Mutations in an antibody Fv modelled against a bacterial thioesterase domain-containing protein

The target was a bacterial thioesterase domain-containing protein, of which the sequence used may be a single domain. Its site combined strands bearing many polar and charged side chains with a largely hydrophobic helical patch and neighbouring loops.

Target sequence: MASRRTIITALGIEITEATHDRVSGTMPVNENTIQYAGFLHGGASVVLAETLASIGTFLHIDPNTQSCFGTEINASHLRSRTSGTVTGVALPIYKGRTTQVWEIQISGDDGKLVCISRCTCAIVNRPAAGTTSGAKGEPASTQEPE

Starting Fv: VH: QVQLQESGPGLVKPSETLSLTCTVSGFSMIKHGLHWVRQAPGKGLEWLGVIFYFVPTTYNTPFTSRLTISVDTSKNQFSLKLSSVTAADTAVYYCARLGTGGFDHWGQGTLVTVSS VL: EIVLTQSPDFQSVTPKEKVTITCRASQSVMDNLHWYQQKPDQSPKLLIKHASESVSGIPSRFSGSGSGTDFTLTINSLEAEDAATYYCQQSIRSPLTFGQGTKLEIK

All structures and binding outcomes here came from computation, not from experiment. Binder residues are labelled heavy or light and numbered sequentially along each chain. Each variant was compared with the template, meaning the best design up to that point.

1. As a result of light I92->Q, much of the predicted affinity toward the target was lost. In the template, this CDR-L3 isoleucine rested against target T87 while its backbone hydrogen-bonded to target T16. The variant could not be placed reliably on the target. Glutamine retains the same backbone groups, so the loss of the branched, nonpolar side chain was the likelier cause.

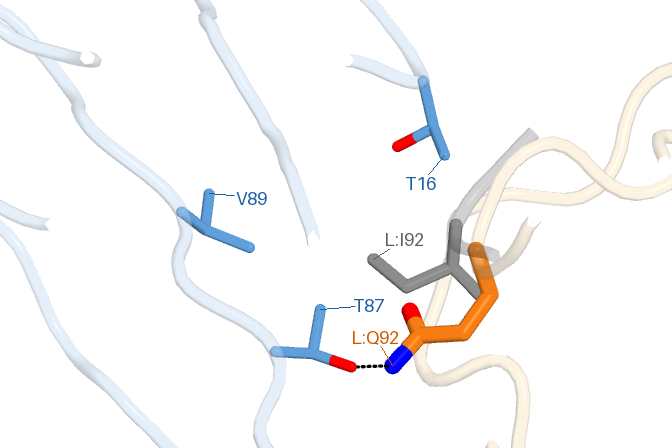
Light I92->Q is shown near target T16, T87 and V89, with the old side chain in gray, the new one in orange and target residues in blue. Dashes in these pictures mark polar contacts in a single prediction; the text counts only contacts that most of the models share.

2. In the heavy K31->W variant, the binder's modelled hold on the target was far weaker. The CDR-H1 lysine had lain against target L59 and hydrogen-bonded to the backbone of target L59 and I61. No dependable complex emerged with tryptophan, whose rigid ring presumably could not reach backbone carbonyls as a flexible amine can.

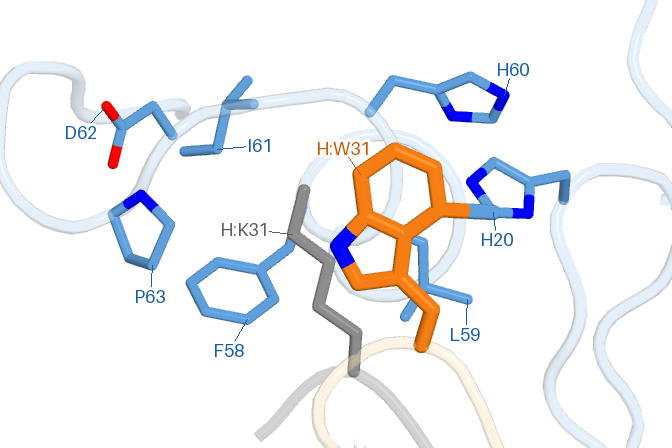
Heavy K31->W is shown with target H20 and the stretch from F58 to P63.

3. Applied to this binder, heavy F54->V was predicted to be highly detrimental to binding. The CDR-H2 phenylalanine had covered target I55 and F58 on the helical patch, and with valine the binding geometry became uncertain. A short, beta-branched side chain may have fitted poorly at this point in the loop.

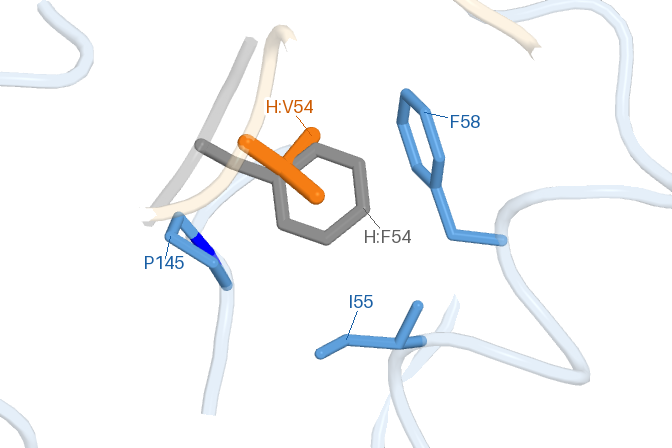
Heavy F54->V is shown with target I55, F58 and P145.

4. Once heavy G101->L was made, the computed interaction with the target was severely undermined. The CDR-H3 glycine had only grazed target E17 and T19, and the variant gave no trustworthy arrangement. Such marginal contacts did not explain the loss, although leucine may have crowded the interface or restricted the loop's backbone.

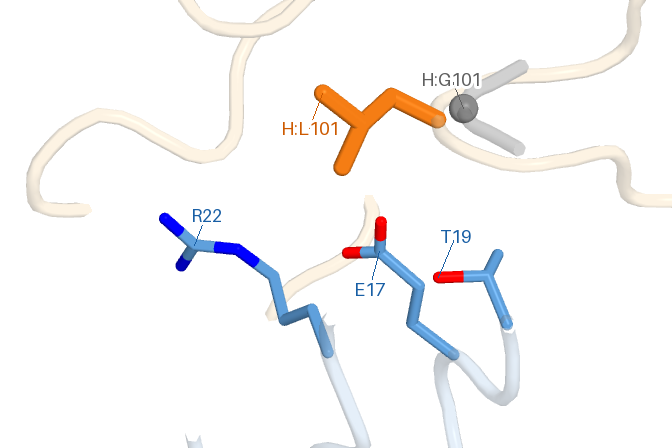
Heavy G101->L is shown with target E17, T19 and R22.

5. The prediction marked heavy T58->K as probably a worse binder. The CDR-H2 threonine had sat against target E14, and lysine kept that contact while adding a salt bridge. Elsewhere, heavy Y53 met target F58, but heavy L98 parted from target A18. The new charge pair apparently did not repay that rearrangement or the cost of ordering a long side chain.

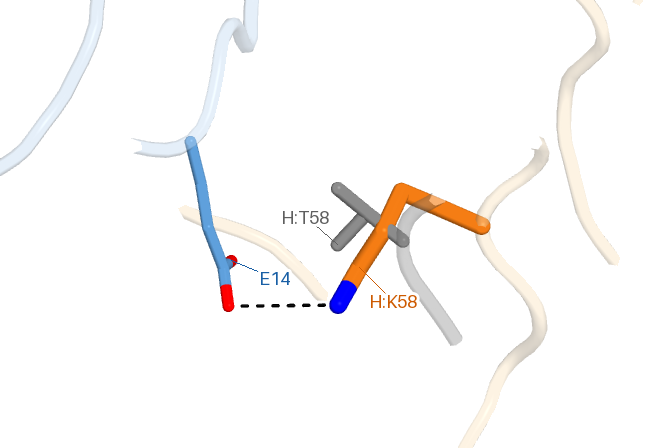
Heavy T58->K is shown beside target E14.

6. As a result of light R93->N, predicted affinity fell sharply. This CDR-L3 arginine had leaned on target T85, hydrogen-bonded to target T87 and formed a salt bridge with target D109. The variant had no well-defined position on the target, plausibly because asparagine lacks both the reach and the charge of arginine.

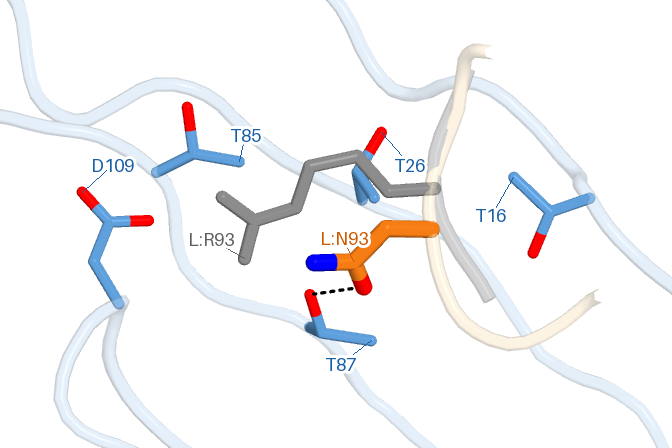
Light R93->N is shown with target T85, T87 and D109.

7. In the heavy I30->Y variant, the binder's hold was predicted to be weaker. Tyrosine preserved this CDR-H1 position's contact with target P63, and heavy V55 gained one with target I55. The contacts therefore offered no explanation for the decline.

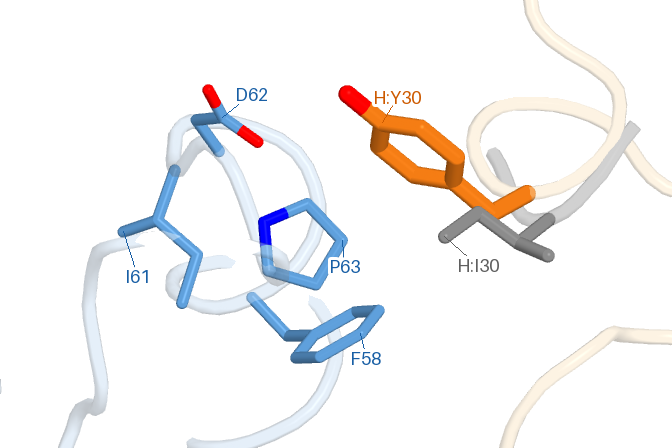
Heavy I30->Y is shown with target F58, I61, D62 and P63.

8. Light R93->S was predicted to be very harmful to binding. No reliable complex was obtained once the arginine's links to target T85, T87 and D109 were removed. Together with the asparagine result, this suggested that a small, neutral hydrogen-bonding group could not replace a long cationic one.

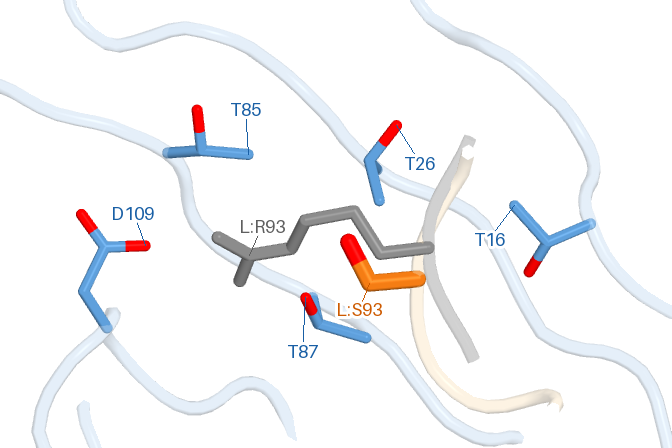
Light R93->S is shown with target T85, T87 and D109.

9. Once heavy F52->Y was made, the modelled interaction was strengthened, and this variant became the template. Like phenylalanine, the CDR-H2 tyrosine lay against target I15 and A18. New packing appeared between heavy L98 and target T19, and between light H50 and target E17. No hydrogen bond was seen for the added hydroxyl, so the benefit may have come from a subtle reseating of the Fv.

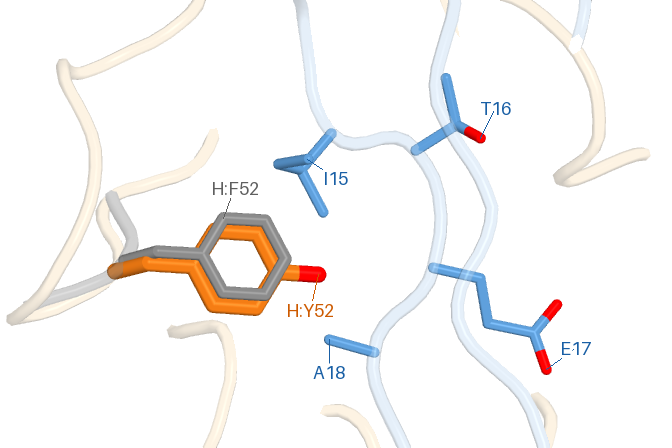
Heavy F52->Y is shown with target I15, T16, E17 and A18.

10. Heavy F54->L was computed to be probably a much worse binder. In the new template the ring touched target I55, F58 and L59, whereas the leucine variant could not be positioned with confidence. As with valine, hydrophobic character alone seemed insufficient to stand in for phenylalanine.

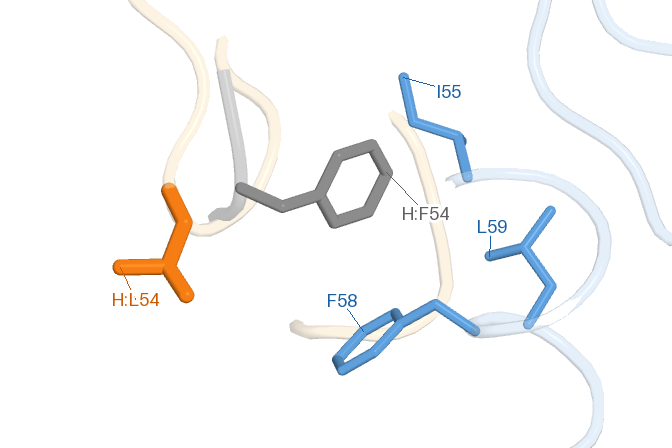
Heavy F54->L is shown with target I55, F58 and L59.

11. As a result of heavy T100->D, predicted affinity was gained, and the mutation was carried forward with heavy Y52. The CDR-H3 threonine had merely brushed target E17 and T19. Aspartate hydrogen-bonded to both the backbone and the side chain of target H20. A carboxylate is well suited to accepting such bonds, which probably outweighed the lost contact between heavy L98 and target T19.

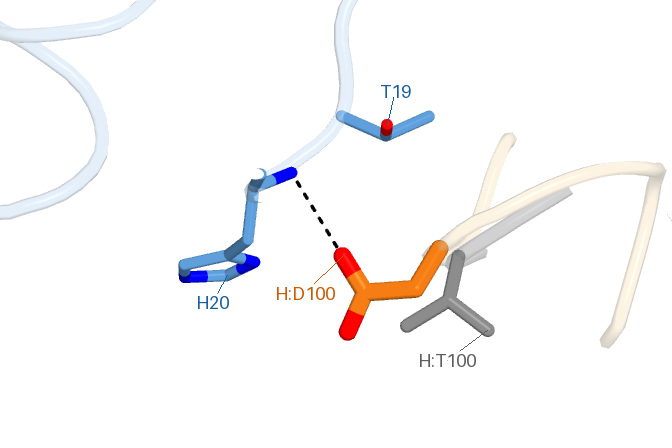
Heavy T100->D is shown with target T19 and H20.

12. In the heavy L98->Q variant, the binder's computed hold was stronger, and glutamine joined the template. The CDR-H3 leucine had rested on target E17 and A18. Glutamine stayed against the former and hydrogen-bonded to the backbone of the latter, so its amide likely satisfied a polar group that leucine could not. Contacts also formed between heavy I30 and target F58, heavy T58 and target E14, and heavy D100 and target T19.

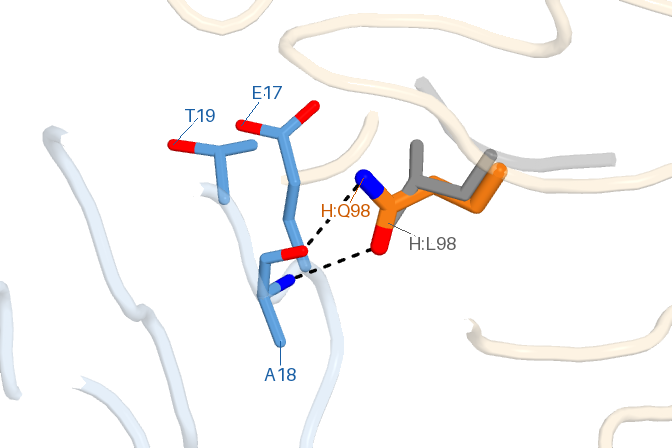
Heavy L98->Q is shown with target E17, A18 and T19.

13. Applied to this template, heavy T58->D was predicted to be detrimental to binding. Aspartate remained against target E14, as threonine had, but brought two negative charges close together. Repulsion probably contributed, although the decline with lysine suggested that threonine's compact, uncharged side chain suited the position better than either charge.

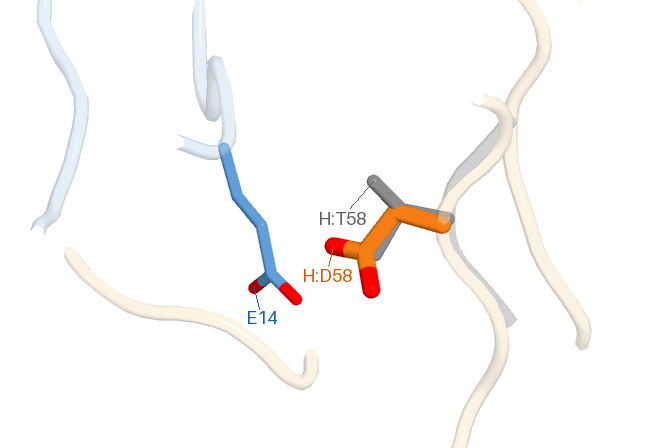
Heavy T58->D is shown beside target E14.

14. Once heavy Q98->E was made, the predicted interaction was greatly weakened, and no credible binding arrangement remained. Glutamine had contacted target E17 and the backbone of target A18. Glutamate has nearly the same shape, but it lacks the amide's hydrogen-bond donor and would presumably be repelled by target E17.

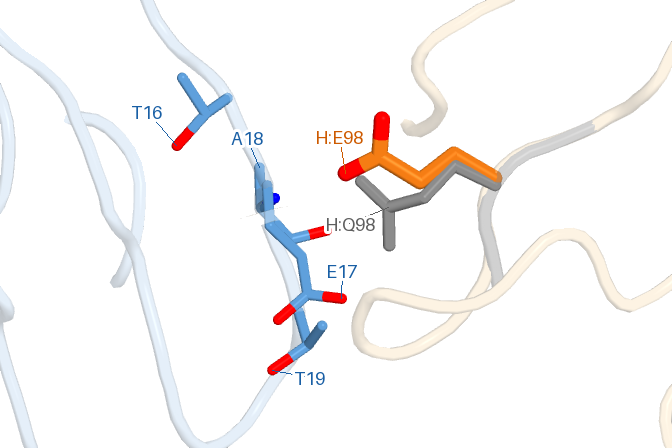
Heavy Q98->E, laid onto the earlier design's pose, is shown with target T16, E17, A18 and T19.

15. Heavy F54->N was modelled as probably a neutral change, and phenylalanine was retained. The ring's contacts with target I55, F58 and P145 gave way to a glancing approach to target I8. The contacts did not explain why this was tolerated when valine and leucine were not. Asparagine may have suited the loop's conformation, or the CDR-H3 mutations acquired since may have reduced reliance on the ring.

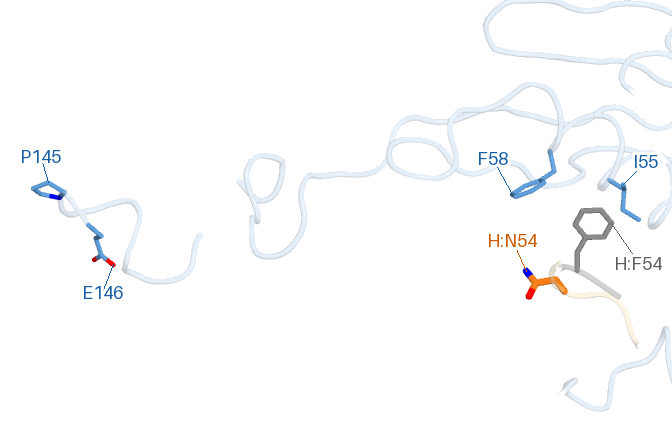
Heavy F54->N is shown with target I55, F58, P145 and E146.

16. As a result of light H50->Q, predicted affinity was neither appreciably gained nor lost, and the template kept its histidine. That CDR-L2 residue had hydrogen-bonded to target E17 and lain against target E17 and R22. Glutamine kept only the hydrogen bond, while light N32 lost its own bond to target E17. Retaining a polar partner for the glutamate at this position may have been enough.

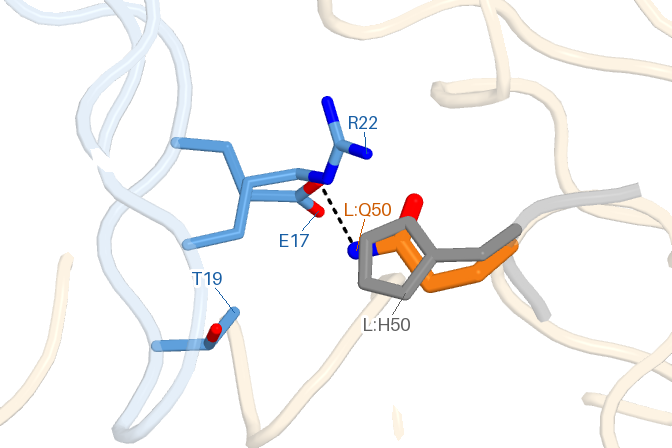
Light H50->Q is shown with target E17, T19 and R22.

The best design overall was variant 12, which carried heavy F52->Y + heavy T100->D + heavy L98->Q and was predicted to bind far better than the starting Fv.

Final Fv: VH: QVQLQESGPGLVKPSETLSLTCTVSGFSMIKHGLHWVRQAPGKGLEWLGVIYYFVPTTYNTPFTSRLTISVDTSKNQFSLKLSSVTAADTAVYYCARQGDGGFDHWGQGTLVTVSS VL: EIVLTQSPDFQSVTPKEKVTITCRASQSVMDNLHWYQQKPDQSPKLLIKHASESVSGIPSRFSGSGSGTDFTLTINSLEAEDAATYYCQQSIRSPLTFGQGTKLEIK

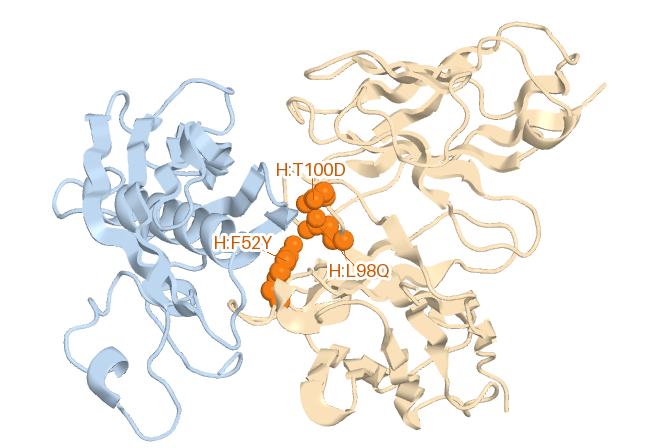
The whole final complex is shown with the target in pale blue, the binder in pale orange and the side chains that differ from the start as orange spheres.

Overall, the predictions favored a binder that met target E14 to H20 with well-matched polar groups. These included a neutral amide at heavy 98 for the backbone of target A18 and a carboxylate at heavy 100 for target H20, with tyrosine at heavy 52 over target I15. Light N32, H34, H50 and S91 surrounded target E17 with hydrogen bonds, and glutamine was an acceptable alternative at light 50. Around this centre, the models preferred arginine at light 93 for target D109, isoleucine at light 92 against target T87, and lysine at heavy 31 for the backbone of target L59 and I61. Heavy 54 accepted phenylalanine or, in the last template, asparagine.

The predictions disfavored a negative charge at heavy 98, either charge at heavy 58, and short polar residues at light 93. They also argued against glutamine at light 92, bulky aromatics at heavy 30 and 31, valine or leucine at heavy 54, and leucine in place of the glycine at heavy 101.